Designing a minibinder against a bacterial DUF4276 family protein

The target is a bacterial protein of the DUF4276 family, or possibly one domain of it. The binding site brings together a loop near its N-terminus, neighbouring strands, and a second loop that follows a helix. The binder is a 64-residue miniprotein with three helices.

Target sequence: MTKKSFQELYTGFIFGEGKRDKNFLTALIDLEKFKYHTSKWTFNYSNSSGGSAETILEKCHKESSPYAYDLILCFIDLDKLKEDFPKTWGTKKIEFEKKYENIQIIWQIDNAEDEYKKVLGEIGGKHRLNQEAKKQVDKFINSDFWKRILTPIKNKEKNLDERKKG

Starting binder: MKTLSDLNKDPEKKEIFIYSQAMKILRQGDLEKFYAAIAVNPEKKELILEIFEIALEELIKQAQ

Computed backbone of the complex, before any changes:
Amino acid sequence: MTKKSFQELYTGFIFGEGKRDKNFLTALIDLEKFKYHTSKWTFNYSNSSGGSAETILEKCHKESSPYAYDLILCFIDLDKLKEDFPKTWGTKKIEFEKKYENIQIIWQIDNAEDEYKKVLGEIGGKHRLNQEAKKQVDKFINSDFWKRILTPIKNKEKNLDERKKG
Amino acid sequence: MKTLSDLNKDPEKKEIFIYSQAMKILRQGDLEKFYAAIAVNPEKKELILEIFEIALEELIKQAQ
Repeated sequence: MTKKSFQELYTGFIFGEGKRDKNFLTALIDLEKFKYHTSKWTFNYSNSSGGSAETILEKCHKESSPYAYDLILCFIDLDKLKEDFPKTWGTKKIEFEKKYENIQIIWQIDNAEDEYKKVLGEIGGKHRLNQEAKKQVDKFINSDFWKRILTPIKNKEKNLDERKKG
Repeated sequence: MKTLSDLNKDPEKKEIFIYSQAMKILRQGDLEKFYAAIAVNPEKKELILEIFEIALEELIKQAQ
């Protein structure tokens, strides 16, 4: 009987602010039509139940710490940071990036729904927009939003590939 | 603590993920992450241990 063998892949953790964000990101990143962009990667997905930027980052850190990830992406709405720190959010953004330097923060501009509207246009209310985003995930593959996700993945992939050669 | 139960719906992807983790953890010599992975996934202990053994055998082979 043939012994089972495995392909070693790079490991990523995708952390959304809420469950809807996680489900959308899972569908987008696992999109079969364009999965070849991430073919060297295996991803785990999770989410916070909302909360402040610091709460989301603390949960992302806590949930990722039992594992050895090559890349950790944490999605946070920028408008939430602006609401919490109206006068100093720019400084706070940098402060959080330094405090959690092992986490690549993807700031949604100014929230997930705004990112969806940039691709799909105005579609009813928030609930309808979230439903349509998940249904029309393929329309995001050429978006600035997808490029912002793909860039850190490809950059880390390049660095990891170079280490194997060296 | 989140568990491996939220990993890919595809069983093969779950095994590939565990293997890829095992290779990294073992290369780093990070026994605390090894024990933590088992502790947060008690229902998958047997699978995790089996895959870590396969990964260890591969790393020993690569060192030769």

All structures and binding effects here are computed predictions, not measurements. Each mutant is made from the best design so far, called the parent, and compared with it. The changed residues always belong to the binder.

1. Problem: Tyr19, in helix 1, lies against the target's Phe6, Gln7 and Glu8. Is Tyr19Leu deleterious to binding? Solution: Yes, it is predicted to be severely deleterious, and the parent stays. The mutant cannot be placed on the target with confidence. Leucine is hydrophobic but lacks the broad, flat ring of tyrosine, which is probably needed to cover this stretch of loop.

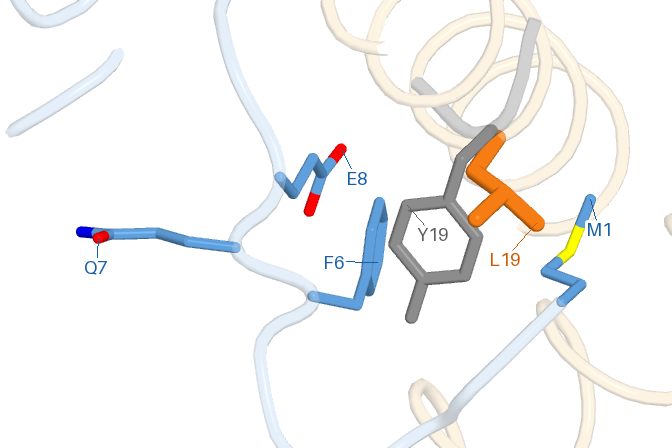
Tyr19Leu beside the target's Phe6, Gln7 and Glu8, with the old side chain in gray, the new one in orange and target residues in blue. Throughout, dashed lines are the polar contacts of just the one model drawn; the description keeps to bonds found in a majority of the models.

2. Problem: Glu50, in helix 3, has no lasting contact with the target. Is Glu50Lys a good or a bad idea for binding? Solution: Neither; predicted binding holds steady, and the parent stays. The lysine finds no partner either, which may be why reversing the charge matters so little.

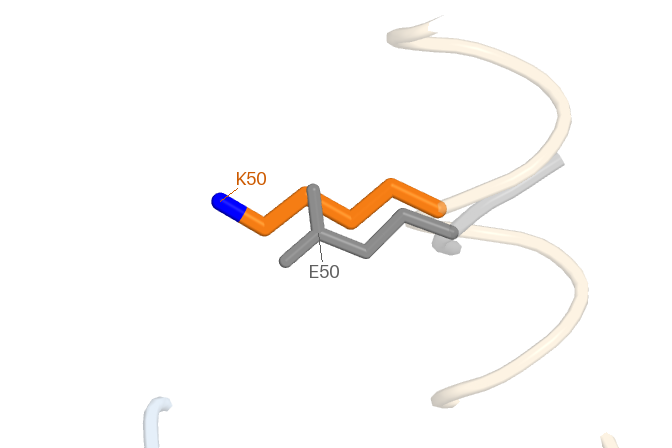
Glu50Lys, with no target residue near enough to draw.

3. Problem: Ser20, in helix 1, touches the target's Leu9 and hydrogen-bonds to its backbone. Would Ser20Leu strengthen the binder's grip? Solution: No, the modelled grip is far weaker, and the change is dropped. No reliable binding arrangement emerges. Leucine has no hydroxyl to offer the backbone, and its bulk probably crowds a spot where the two chains come close.

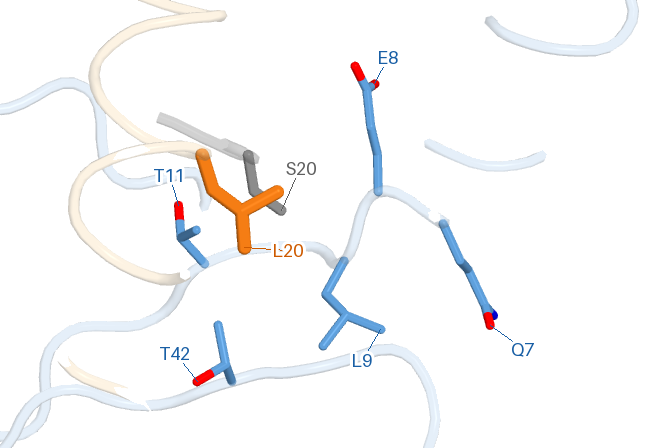
Ser20Leu among the target's Glu8, Leu9 and Thr11.

4. Problem: Leu7, in the binder's opening loop, only grazes the target's Phe43 and Asn44. Would a Leu7Phe mutant beat the parent? Solution: Probably not; the two are predicted to be even, so the parent stays. The phenylalanine makes no persistent contact. A larger hydrophobic group helps only if it is buried against something, and this one apparently is not.

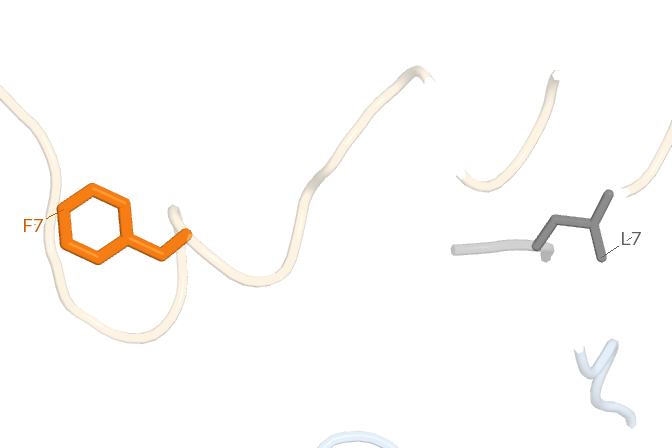
Leu7Phe, with the old binder laid onto the new pose and no target residue close enough to show.

5. Problem: Leu4, in the same loop, rests on the target's Tyr67. Does Leu4Ile bind better or worse than the parent? Solution: Neither; computed binding is about the same, and leucine is kept. The isoleucine does not hold on to Tyr67, which suggests that this contact contributes little in the present parent.

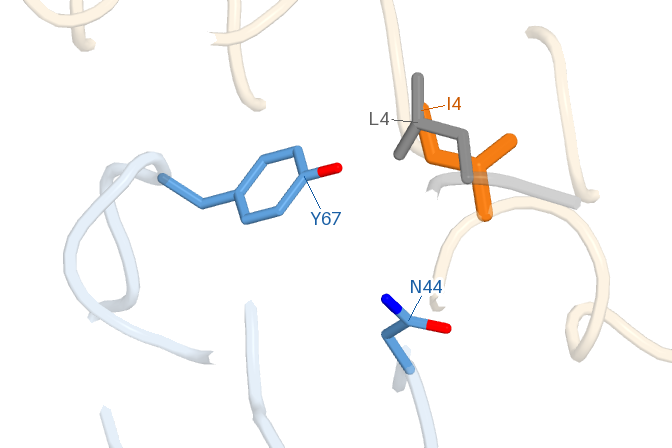
Leu4Ile near the target's Asn44 and Tyr67.

6. Problem: In helix 1, Lys24 lies against the target's Ala68 and Asp70 and forms a salt bridge with the latter, while Ile25 just brushes Ala68. Gain, loss or no change from Lys24Glu with Ile25Arg? Solution: A large predicted loss, and both changes are dropped. The model finds no dependable placement. Glutamate at 24 would face a like charge on Asp70, a plausible cause, but the bulky, charged arginine may share the blame.

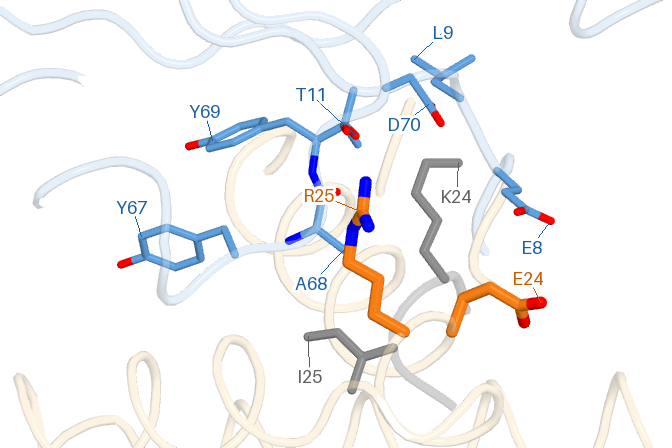
Lys24Glu and Ile25Arg near the target's Ala68 and Asp70, with the mutant laid onto the parent's pose.

7. Problem: Leu31, in helix 2, makes no regular contact with the target. Does Leu31Tyr harm binding? Solution: No, it is predicted to be highly advantageous, and this mutant becomes the parent. The tyrosine also stays off the target. Elsewhere, the binder's Met1 meets the target's Pro66, its Lys2 backbone hydrogen-bonds to the target's Tyr67, and its Leu7 reaches the target's Phe13, while its Gln21 leaves the target's Thr11. The effect seems indirect, perhaps through the way the binder's own helices and opening loop settle.

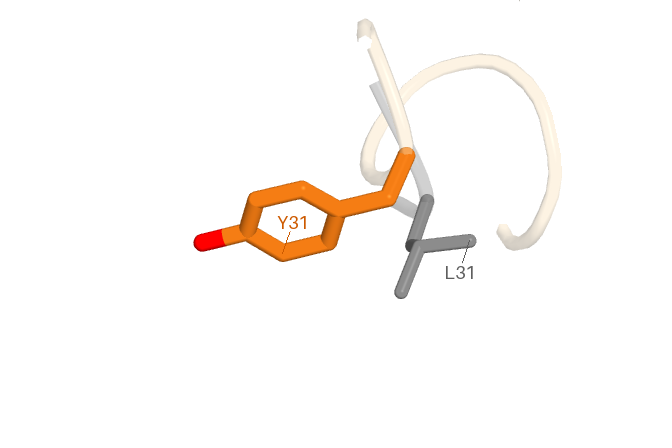
Leu31Tyr, with no target residue within drawing range.

8. Problem: Phe34, also in helix 2, has no stable partner on the target. Good idea or bad idea: Phe34Tyr? Solution: Neither, really; predicted affinity holds level, and the parent stays. The tyrosine remains clear of the target, and keeping the ring probably disturbs little. A salt bridge from the binder's Glu57 to the target's Lys3 disappears at no evident cost.

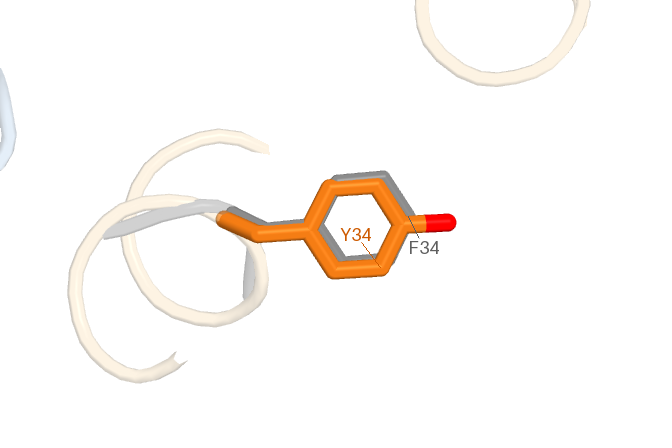
Phe34Tyr, with no target residue near enough to appear.

9. Problem: Ala37, in helix 2, touches the target's Tyr67, whereas Gln28 in helix 1 and Leu49 in helix 3 make no lasting target contact. Would Gln28Glu, Ala37Met and Leu49Glu together tighten the grip? Solution: Yes, predicted binding strengthens, and all three pass into the new parent. Met37 lies on Tyr67, and the glutamates stay off the target. The binder's Gln21 gains a hydrogen bond to the target's Thr11, and its Ile25 settles on the target's Ala68; hydrogen bonds from its Leu7 and Asn8 to the target's Tyr45 and Phe43 are lost. Flexible methionine may cover the ring better than alanine, but the credit cannot be divided among the changes.

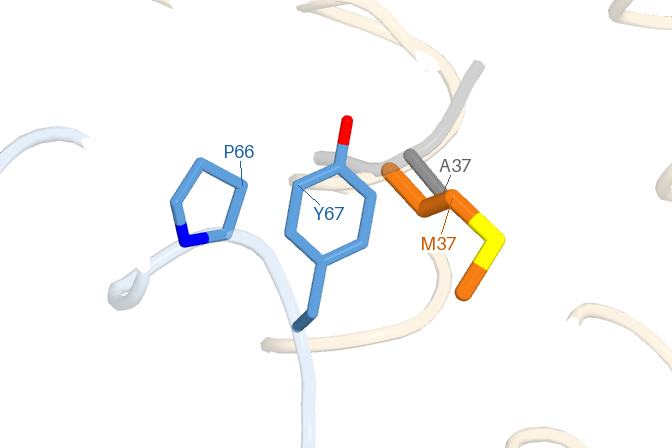
Ala37Met beside the target's Pro66 and Tyr67.

10. Problem: In helix 1, Glu15 forms a salt bridge with the target's Lys4 and touches its Phe6, and Ser20 hydrogen-bonds to the backbone of the target's Leu9. If built, would Glu15Leu with Ser20Lys outdo the parent? Solution: Probably not; it is predicted to fall far short and is set aside. No trustworthy complex is modelled. Like leucine earlier, lysine may be too large for position 20, although losing the charge at 15 could also contribute.

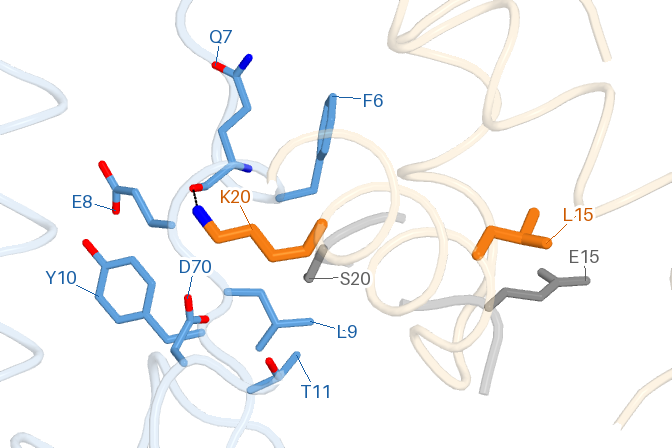
Ser20Lys and Glu15Leu near the target's Phe6, Glu8 and Leu9.

11. Problem: Met37 sits against the target's Tyr67. Does Met37Phe bind better or worse? Solution: Worse; predicted binding drops, and methionine stays. Phe37 still touches Tyr67, and the binder's Val40 joins it, but the binder's Lys2, Leu4 and Gln21 lose their contacts with that tyrosine. A rigid ring probably fits this crowded spot less easily than a chain that can bend.

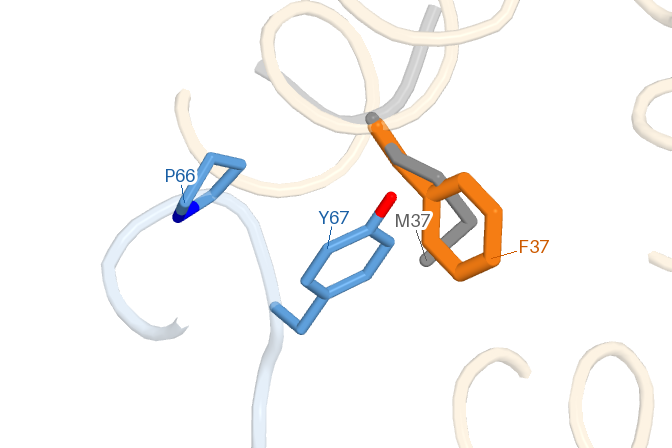
Met37Phe next to the target's Pro66 and Tyr67.

12. Problem: Asn41, in the loop after helix 2, hydrogen-bonds to the target's Tyr67, and Glu57, in helix 3, skims the target's Lys3. Do Asn41Leu and Glu57Pro bring a gain, a loss or no change? Solution: A large computed loss; neither is kept. Leu41 hardly reaches Tyr67, and Pro57 has no regular target contact. The binder's Gln21 and Ala36 come off the target's Tyr67 and Pro66, and new salt bridges elsewhere do not compensate. Leucine cannot replace the hydrogen bond and proline tends to break helices, so either could be responsible.

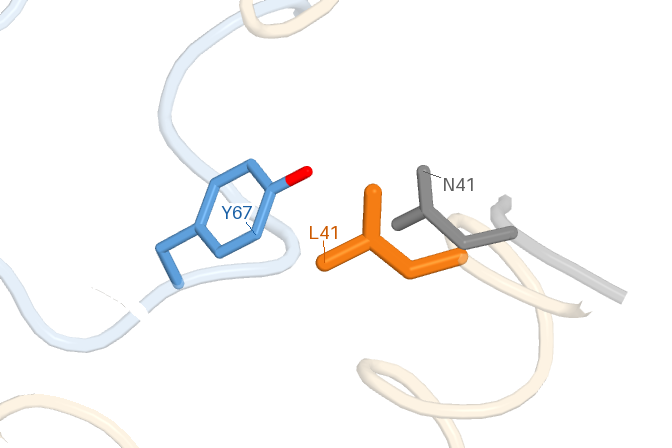
Asn41Leu beside the target's Tyr67.

13. Problem: Phe17, in helix 1, nestles against the target's Thr11, Tyr67 and Tyr69. Is Phe17Ala deleterious? Solution: Yes, it is predicted to be, and the parent stays. The binder shifts, Ala17 touches the target's Thr42 instead, and the binder's Lys2 and Leu4 let go of Tyr67. A methyl group probably cannot fill the space that the ring occupied beside the target's tyrosines.

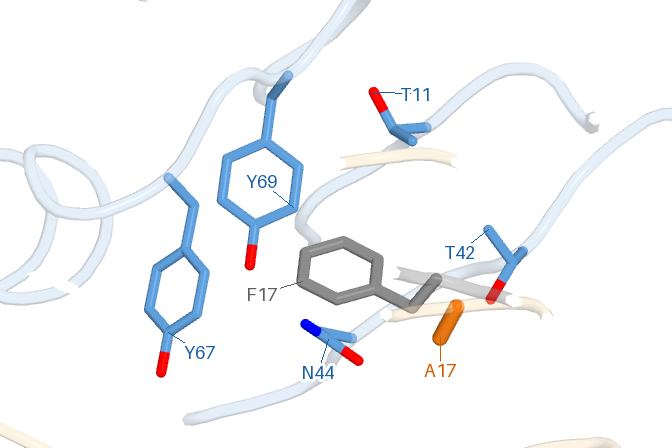
Phe17Ala among the target's Thr11, Thr42, Tyr67 and Tyr69.

14. Problem: Met37 still rests on the target's Tyr67. Is Met37Pro good or bad for binding? Solution: Bad; modelled binding drops sharply, and the change is discarded. The binder moves, and Pro37 meets the target's Pro66 instead. The binder's Lys2 and Leu4 lose Tyr67, while its Thr3 picks up the target's Asn44 and Glu63. Proline lacks both methionine's reach and the backbone NH that a helix uses, so it likely distorts helix 2.

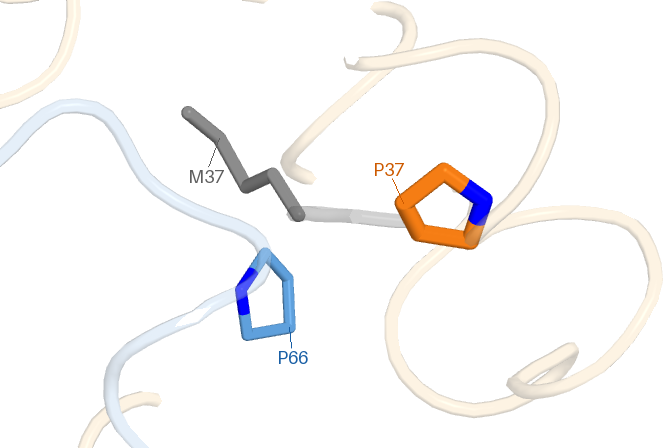
Met37Pro by the target's Pro66, with the old binder laid onto the new pose.

15. Problem: Ile25, in helix 1, touches the target's Ala68. Lys33, in helix 2, hydrogen-bonds to the backbone of the target's Ser65 and leans on its Tyr67. Would Ile25Leu with Lys33Phe strengthen the grip? Solution: No, predicted binding stays roughly where it was, and the parent is kept. Phe33 spreads over the target's Pro66, Tyr67 and Ala68, while Leu25 only grazes Ala68 and the binder's Gln21 slips off Tyr67. The added nonpolar contact may simply offset what is lost.

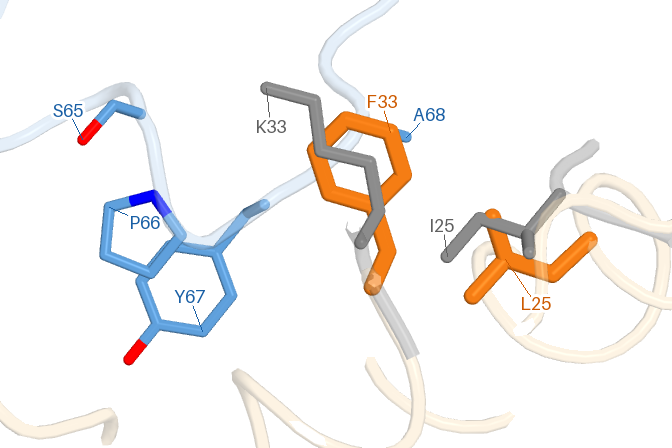
Lys33Phe and Ile25Leu along the target's Ser65, Pro66, Tyr67 and Ala68.

16. Problem: Leu4, in the opening loop, touches the target's Tyr67, and Met23, in helix 1, lies along the target's Glu8. Would Leu4Phe with Met23Leu beat the parent? Solution: Probably not; it is predicted to fall short, so neither change is kept. Both new residues retain those partners. The binder's Thr3 gains the target's Asn44 and Tyr67, but its Lys2 backbone loses the hydrogen bond to Tyr67. The larger ring may rearrange the loop, though a poorer fit at 23 cannot be excluded.

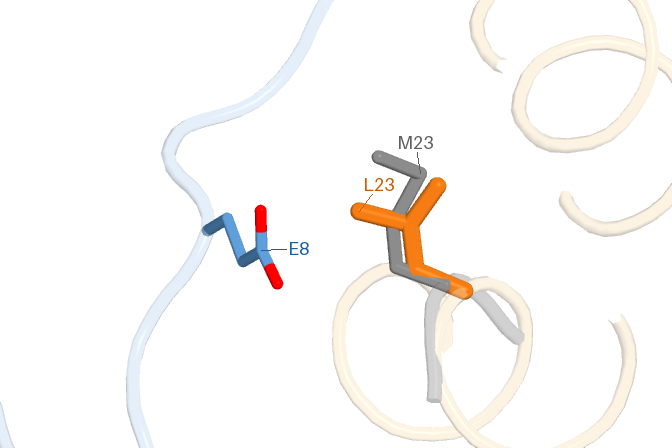
Met23Leu beside the target's Glu8.

17. Problem: Neither Asp6, in the opening loop, nor Phe34, in helix 2, keeps in contact with the target. Does Asp6Glu with Phe34Tyr bind better or worse than the parent? Solution: Better; predicted binding improves, and both changes are carried forward. Neither new residue engages the target, so the contacts do not explain the gain. Phe34Tyr alone was neutral in an earlier parent, which hints at Asp6Glu or the combination without settling the matter.

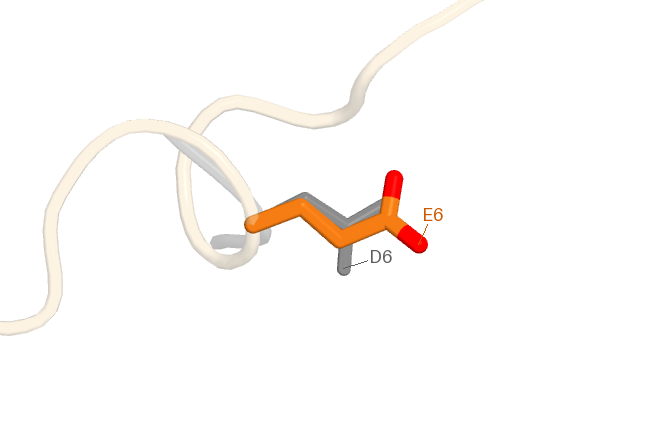
Asp6Glu, with no target residue close enough to draw.

Mutant 17 is the best design overall and is predicted to bind far better than the starting binder, with a confidently modelled interface. It carries Asp6Glu, Gln28Glu, Leu31Tyr, Phe34Tyr, Ala37Met and Leu49Glu.

Final binder: MKTLSELNKDPEKKEIFIYSQAMKILREGDYEKYYAMIAVNPEKKELIEEIFEIALEELIKQAQ

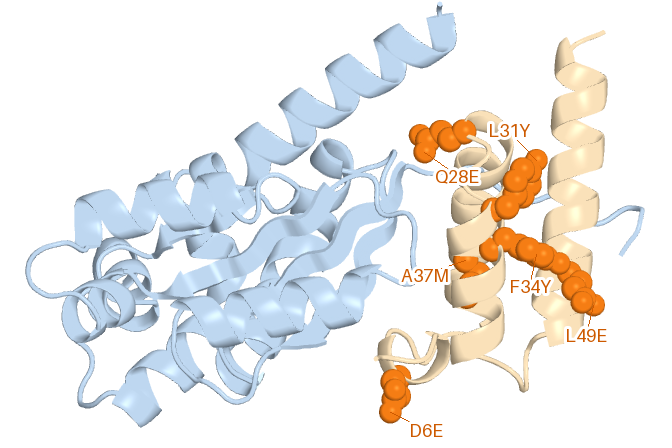
The final complex, with the target in pale blue, the binder in pale orange and the side chains that differ from the start as orange spheres.

What does this target want from a binder? Along the target's stretch from Phe6 to Thr11, the predictions favor a helix with an aromatic ring at binder position 19 and a small hydrogen-bonding serine at 20. Around the target's Tyr67, they favor a large ring at binder position 17 and flexible methionine, rather than phenylalanine or proline, at 37.

They also favor keeping the binder's polar partners: Glu15 for the target's Lys4, Lys24 for its Asp70 and Asn41 for its Tyr67, although each was changed only alongside another residue. The binder's Gln21 and Arg27 reach the target's Thr11 and Glu8 but are untested. Away from the interface, tyrosine is strongly favored over leucine at binder position 31, so positions that never touch the target deserve attention too.

The predictions argue against shrinking the binder's rings at 17 and 19, adding bulk at 20 and, less certainly, placing an acid opposite the target's Asp70. They also disfavor proline within the binder's helices.